The target is a DUF1488 domain-containing protein from Rhizobiaceae.

Target sequence: MTLSFPNAARSYDETHMRVRFTGYDGMFEIKCFLSVDVFSGELSPRNATEKAYLAAFDDMRAQILETARRVYKSRPQATILLDRSHFH

Starting nanobody, numbered sequentially along the chain: EVKLVESGGGLVQPGGSLRLSCAASGFTVSDAENGWYRQTPGKQRDLVADIYDGGETTYGDSVKGRFTISRDNTKNTVYLQMNSLKPEDTAVYYCAALLGFWSTYYYWGQGTQVTVSS

The two are predicted to dock like this:
């Protein structure tokens, strides 16, 4: 099935250096993570803040969501982990 | 009360193996994101491995293929199997748990020392 993203919420997890968001396959919530290494060409970990990472997520949201759909379609799982290797 | 207790650390020669255990209480490990981290003096803790509530796992680049995270839900315990150990794996190893998807608060154990030396 195809993921939908009716909940636009996201949050930054500094411990794992990733942004969290959710998708849905019908009624089932799918937990999604985006490593901030996706932004490493534009944001340095030393200089980046939570606000900067979330702004970068929002700017790239359409591509992030489409990538999550592609990954989920190829291997449906309750947790989706996206990193720089998924974006090219 | 949430508690995490690490065990299984010790001194081992290069190429050796160790299995670390993290006994959890106050929550069910299959409902949480659990992980192993390591820290050397003067450095930040580095992610070693995660296991998610759905069973998916991830690893730090330096340990891929050598370390395996797993859990035993009947014992409420998370494991780290460490094979082909190298001197650079020397560190204090911590287990950690995140109990809510949106939470930013991690629970940590007190750590177990792993030393890889000739």
């Amino acid at each position: 099935m195809t993921l939908s993203f009716p909940n636009a919420a996201r949050s930054y997890d500094e411990t794992h250096m990733r942004v969290r968001f959710t998708g849905y396959d019908g009624m089932f919530e799918i937990k999604c993570f985006l490593s901030v290494d996706v932004f490493s060409g534009e944001l340095s970990p030393r200089n980046a803040t939570e606000k900067a990472y979330l702004a970068a997520f929002d700017d790239m949201r359409a591509q992030i969501l489409e990538t999550a759909r592609r990954v989920y379609k190829s291997r449906p799982q309750a947790t989706i982990l996206l990193d720089r290797s998924h974006f090219h | 009360e949430v508690k995490l207790v690490e065990s299984g650390g010790g001194l081992v020669q290069p190429g050796g193996s160790l299995r670390l255990s993290c006994a959890a209480s106050g929550f069910t490990v299959s409902d949480a994101e659990n992980g192993w981290y390591r820290q050397t003096p003067g450095k930040q803790r580095d992610l070693v491995a995660d296991i998610y509530d759905g069973g998916e796992t991830t690893y730090g680049d330096s340990v891929k293929g050598r370390f395996t995270i797993s859990r035993d839900n009947t014992k409420n315990t998370v494991y780290l199997q460490m094979n082909s150990l190298k001197p650079e794996d020397t560190a204090v190893y911590y287990c950690a748990a995140l109990l809510g998807f949106w939470s930013t608060y991690y629970y940590w154990g007190q750590g177990t020392q792993v030393t890889v030396s000739s």

All structures and binding effects here are computed predictions, not laboratory measurements.

## Design 1: position 101

Q: Binder F101, in CDR3, lies against target R20, F21, T22, K31 and F33, and its backbone hydrogen-bonds to R20. Does F to H at position 101 make a tighter or looser binder?

A: Much looser, by prediction, with no reliable pose. Smaller, more polar histidine probably covers this patch poorly.

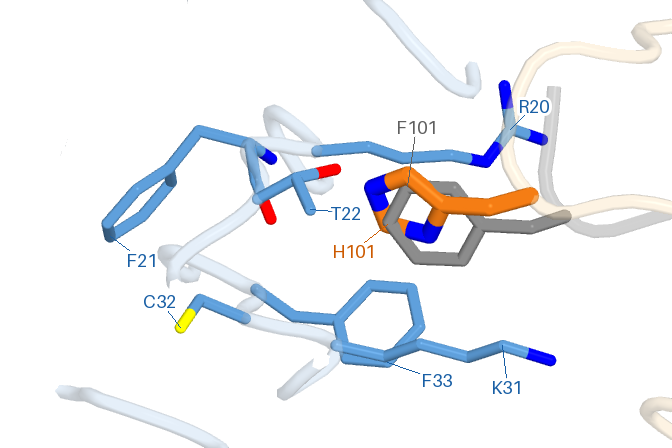
F to H at position 101 near target R20, F21 and F33, with the old side chain gray, the new one orange and target residues blue. Each close-up shows one of several predicted models, with close polar atoms joined by dashes; the description keeps to bonds found in a majority of the models.

## Design 2: position 58

Q: Binder T58, in CDR2, rests on target L81. What's the likely effect of T to I at position 58?

A: Likely a large loss in binding. The complex becomes uncertain, and threonine's small size or hydroxyl may matter despite its hydrophobic neighbor.

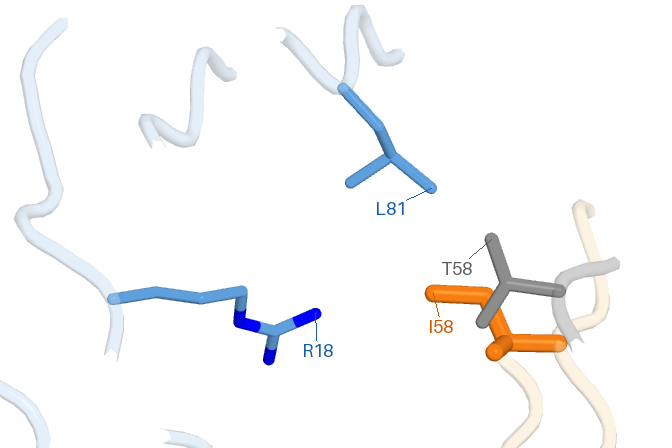
T to I at position 58, near target R18 and L81.

## Design 3: positions 53 and 106

Q: Binder D53 forms a salt bridge with target K31, while binder Y106 touches target T15 and hydrogen-bonds to D13 and H16. Would D to T at position 53 plus Y to L at position 106 leave binding unaffected?

A: No, predicted binding drops sharply, and no dependable pose emerges. Losing either the charge or the phenol group could be responsible.

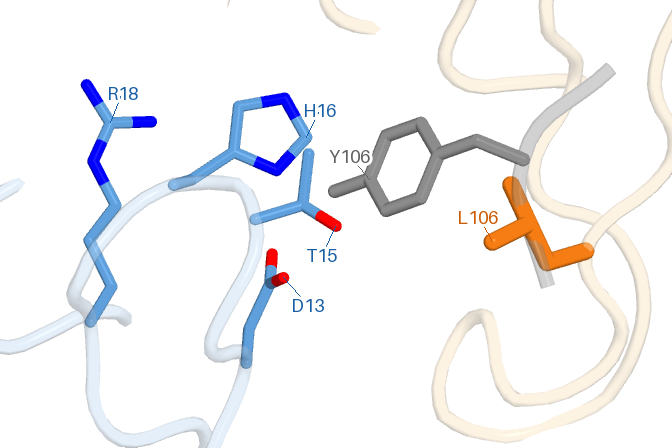
Y to L at position 106, near target D13, T15 and H16.

## Design 4: position 105

Q: Binder Y105, in CDR3, makes no consistent target contact. Is binding worse with Y to H at position 105?

A: No, it's predicted to be far better, and this becomes the working design. H105 also lacks steady contact. The backbone of binder W102 gains a hydrogen bond to target R20, while binder E33, Y37 and Y106 lose theirs to target H16. These shifts don't clearly explain the gain.

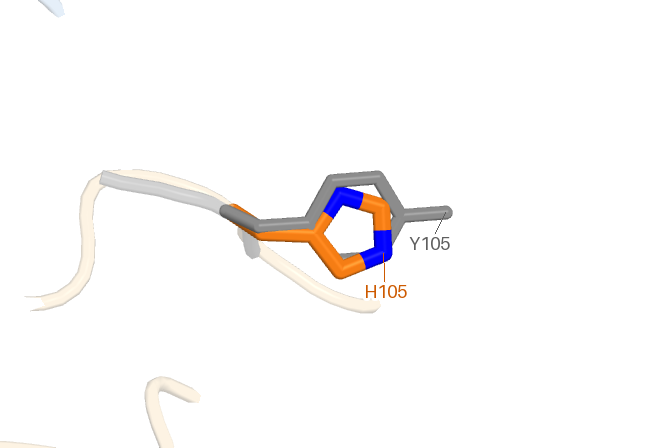
Y to H at position 105, with no target residue close enough to draw.

## Design 5: position 58

Q: Binder T58 sits against target L81. Would T to Y at position 58 be worth keeping?

A: No, modelled binding declines. Y58 still meets L81, but salt bridges rearrange, and binder W102 and S103 lose their backbone hydrogen bonds to target R20. The ring may nudge the binder out of register.

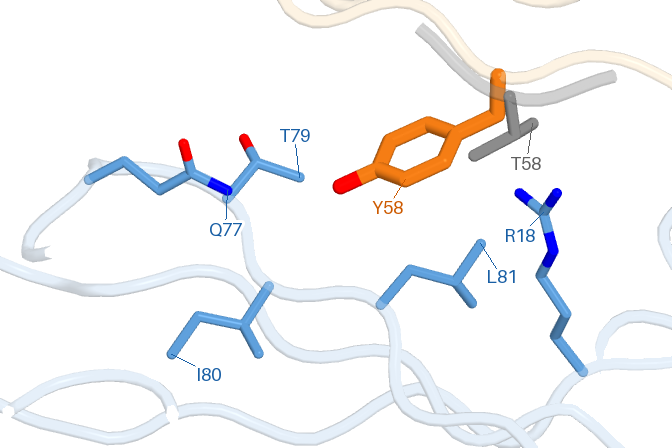
T to Y at position 58, near target R18, T79 and L81.

## Design 6: position 53

Q: Binder D53, in CDR2, pairs with target K31. Does D to E at position 53 improve binding, or is it a liability?

A: Neither; it's predicted to be about neutral, so D53 stays. The salt bridge survives, and binder E33 regains its hydrogen bond to target H16. Either acid seems able to reach the flexible lysine.

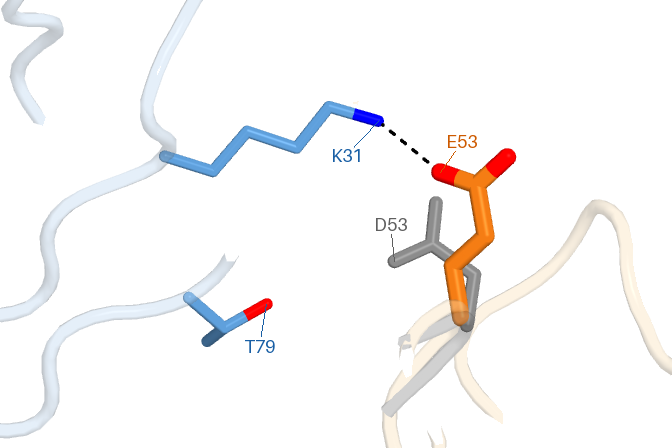
D to E at position 53, near target K31 and T79.

## Design 7: positions 56 and 98

Q: Binder E56 hydrogen-bonds to target Q77 and T79, and binder L98 grazes target D13, R18 and R20. Is binding tighter or looser with E to L at position 56 and L to D at position 98?

A: Far looser in the prediction, with no trustworthy pose. Lost hydrogen bonds or a partly buried new charge could explain it.

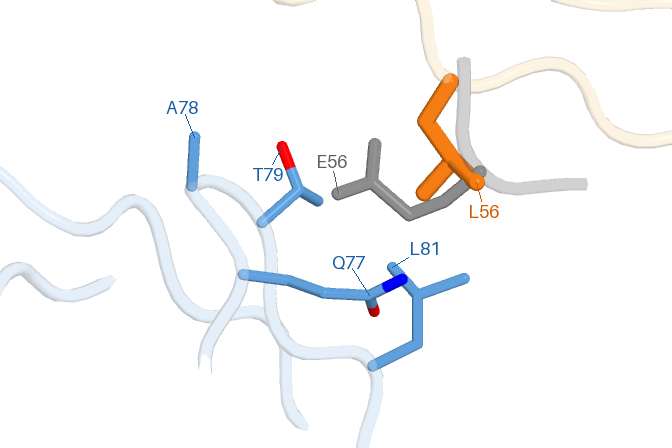
E to L at position 56, near target Q77 and T79.

## Design 8: position 106

Q: Binder Y106, in CDR3, lies against target D13 and T15 and hydrogen-bonds to D13. What's the likely effect of Y to L at position 106 alone?

A: Likely a large loss, leaving the binder's placement uncertain. Leucine has neither the flat ring nor the hydroxyl that appear to suit this polar patch. This substitution alone could account for design 3.

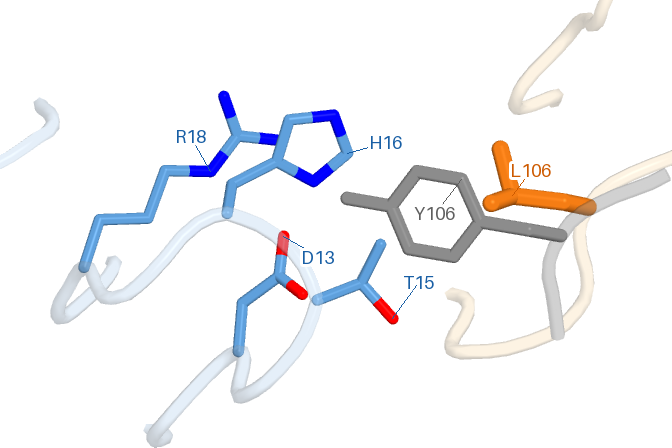
Y to L at position 106, beside target D13, T15 and H16.

## Design 9: position 52

Q: Binder Y52, in CDR2, hydrogen-bonds to target R18 and touches F33, T79 and L81. Is it true that Y to R at position 52 leaves binding unaffected?

A: No, computed binding falls steeply, with no convincing complex. Arginine plausibly sacrifices aromatic packing and repels target R18.

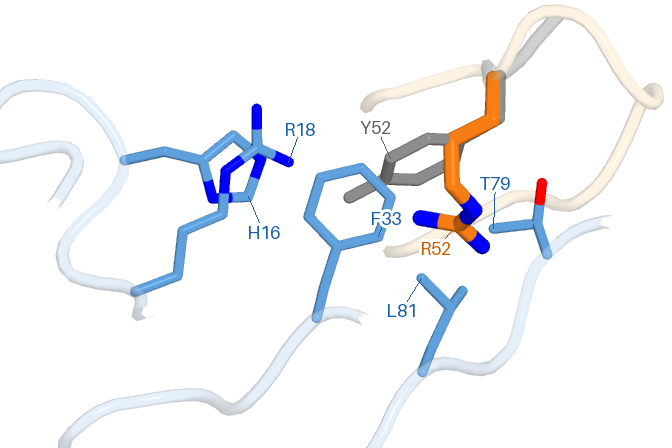
Y to R at position 52, overlaid on the earlier pose near target R18, F33 and L81.

## Design 10: positions 104 and 106

Q: Binder T104 brushes target Y12 and R20, and binder Y106 engages target D13 and T15. Is T to W at position 104 with Y to H at position 106 worse than the working design?

A: Yes, far worse by prediction, and the pose is unresolved. Tryptophan may crowd the loop, or histidine may fall short of target D13.

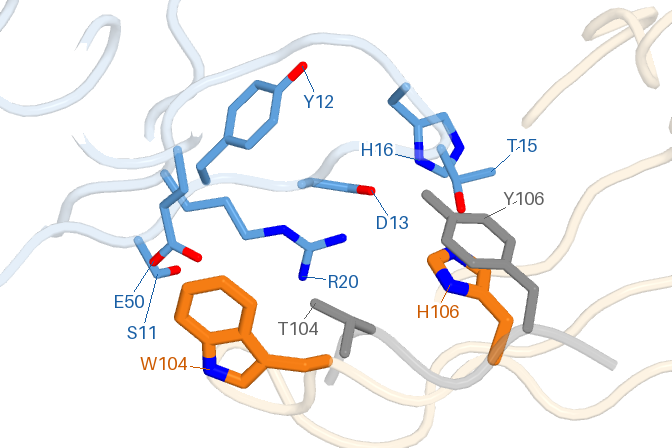
T to W at position 104 and Y to H at position 106, near target Y12, D13, T15 and R20.

## Design 11: position 101

Q: Binder F101 covers the target strands carrying R20 to T22, K31 and F33. Would F to W at position 101 be worth keeping?

A: No, expected binding declines greatly, with no reliable pose. Since histidine also fares badly, the site seems sensitive to ring shape and polarity.

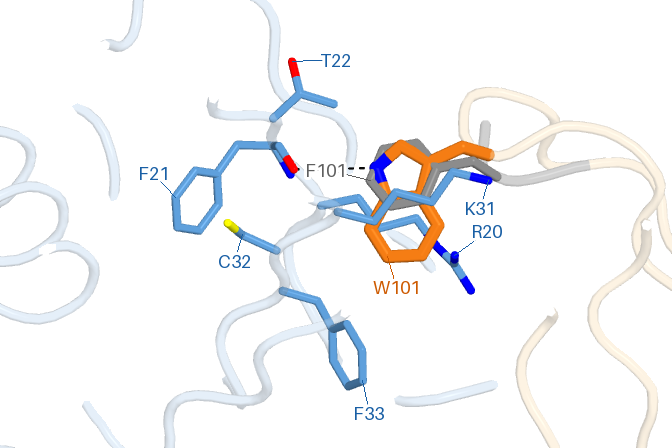
F to W at position 101, near target R20, T22, K31 and F33.

## Design 12: positions 50 and 56

Q: In CDR2, binder D50 touches and hydrogen-bonds to target H16, as binder E56 does with target Q77 and T79. Does D to T at position 50 with E to I at position 56 improve binding, or is it a liability?

A: It improves predicted binding, and both substitutions join the working design. T50 keeps the hydrogen bond to target H16, and I56 rests on target T79 without one. Binder Y52 and T58 lose some packing, and W102 loses its backbone bond to target R20. Neutral side chains may be easier to bury, but this pair alone can't assign credit.

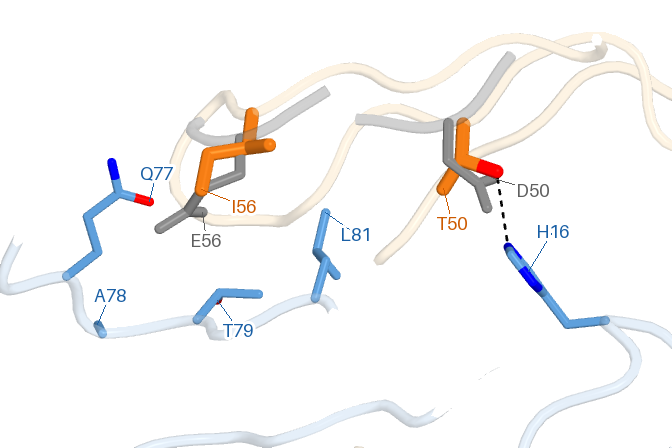
D to T at position 50 and E to I at position 56, near target H16, Q77 and T79.

## Design 13: position 103

Q: Binder S103, in CDR3, hydrogen-bonds to target R20 through its backbone. Does S to W at position 103 make a tighter or looser binder?

A: Much looser, as modelled, with no settled placement. The bulky ring may keep the backbone from approaching R20.

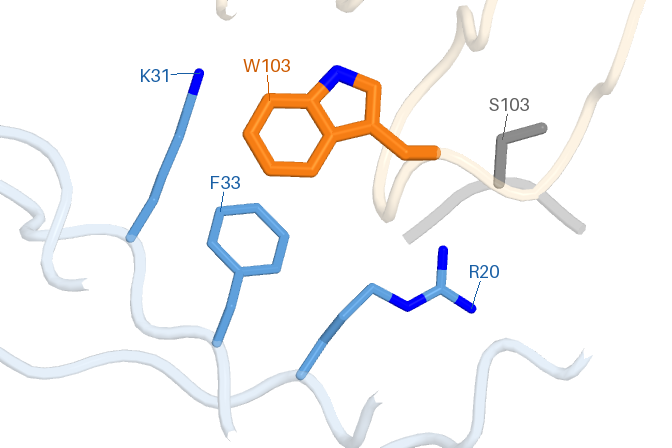
S to W at position 103, overlaid on the earlier pose near target R20, K31 and F33.

## Design 14: positions 101 and 106

Q: Binder F101 covers the patch around target F21 and F33, while binder Y106 meets target D13 and T15. What's the likely effect of F to Y at position 101 with Y to S at position 106?

A: Likely a large loss, without a credible pose. The added hydroxyl at 101, the missing ring at 106, or both may be responsible.

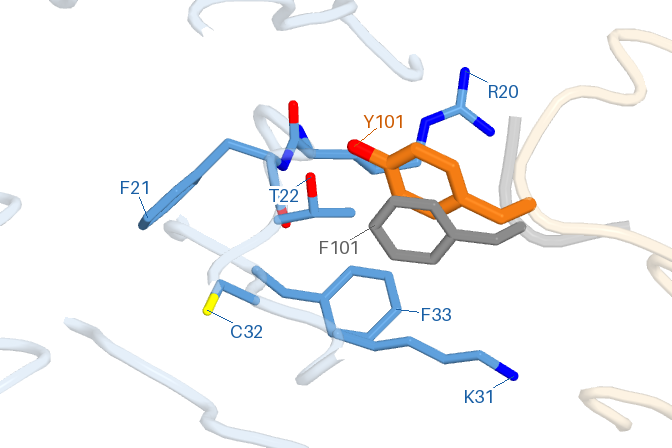
F to Y at position 101, overlaid on the earlier pose near target R20, F21 and F33.

## Design 15: position 98

Q: Binder L98, in CDR3, only skims target D13, R18 and R20. Would L to R at position 98 leave binding unaffected?

A: No, predicted binding drops sharply. R98 brings positive charge close to target R18 and R20, suggesting repulsion. Binder E33 also approaches the like-charged target D13, and binder W108 leaves target T15.

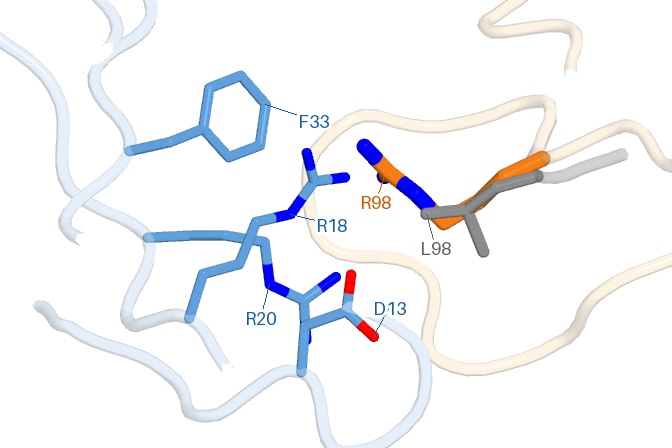
L to R at position 98, near target D13, R18 and R20.

## Design 16: positions 98 and 103

Q: Binder L98 lightly touches target D13, R18 and R20, and the backbone of binder S103 bonds to R20. Is L to D at position 98 with S to G at position 103 worse than the working design?

A: Yes, far worse by computation, with no dependable complex. A charge of either sign may be unwelcome at 98, though aspartate is never tested alone and glycine could loosen the loop.

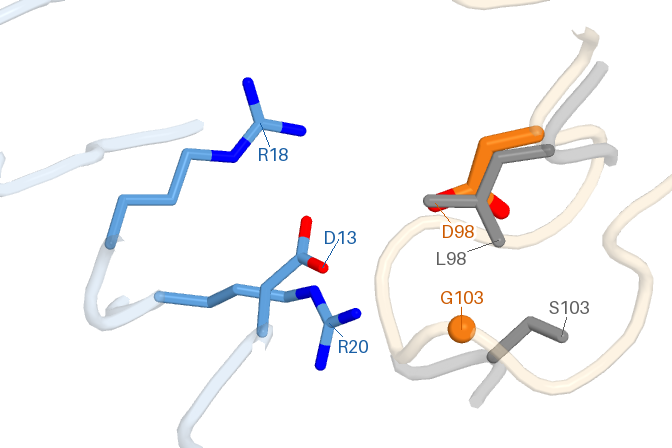
L to D at position 98 and S to G at position 103, near target D13, R18 and R20.

## Design 17: position 50

Q: Binder T50 hydrogen-bonds to target H16. Would T to D at position 50 be worth keeping?

A: No, predicted binding declines. D50 keeps that bond and adds packing against H16, and other contacts appear, though binder W108 loses target T15. This reversal isolates a benefit of threonine alongside I56, perhaps because it sheds water more easily than aspartate.

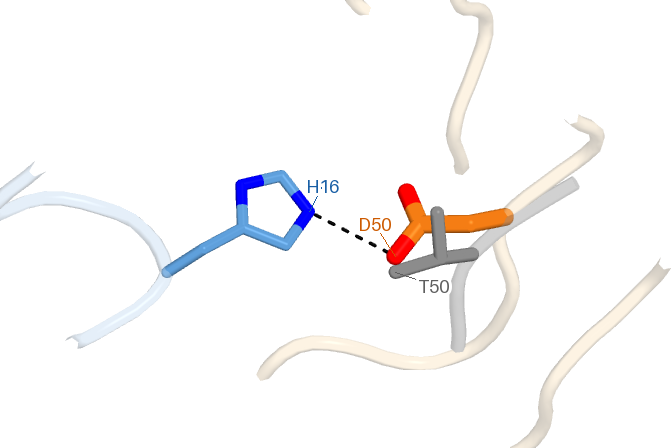
T to D at position 50, beside target H16.

## What the predictions favor

The best is design 12, predicted to bind far better than the start. It carries D to T at position 50, E to I at position 56 and Y to H at position 105.

Final sequence: EVKLVESGGGLVQPGGSLRLSCAASGFTVSDAENGWYRQTPGKQRDLVATIYDGGITTYGDSVKGRFTISRDNTKNTVYLQMNSLKPEDTAVYYCAALLGFWSTHYYWGQGTQVTVSS

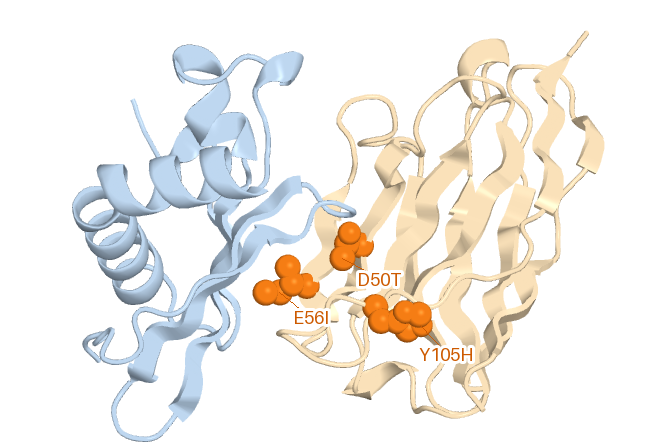
The final complex, with the target pale blue, the binder pale orange and side chains that differ from the start as orange spheres.

The predictions favor an interface carried by binder aromatics: F101 and W102 over target R20 to T22, Y52 against target R18, F33 and L81, and Y106 at target D13 and T15. Binder framework residues Y37, L47 and W108 support these around target T15 and H16.

Binder acids suit places where they form salt bridges, as with E33 to target R18 and D or E at 53 to target K31. Elsewhere the binder does best with threonine at 50 and 58, leucine at 98, serine at 103 and histidine at 105. Isoleucine fits at 56, though its own contribution is unclear.

The predictions argue against swapping the rings at 52, 101 or 106, adding bulk at 58 or 103, and placing positive charge near target R18 and R20.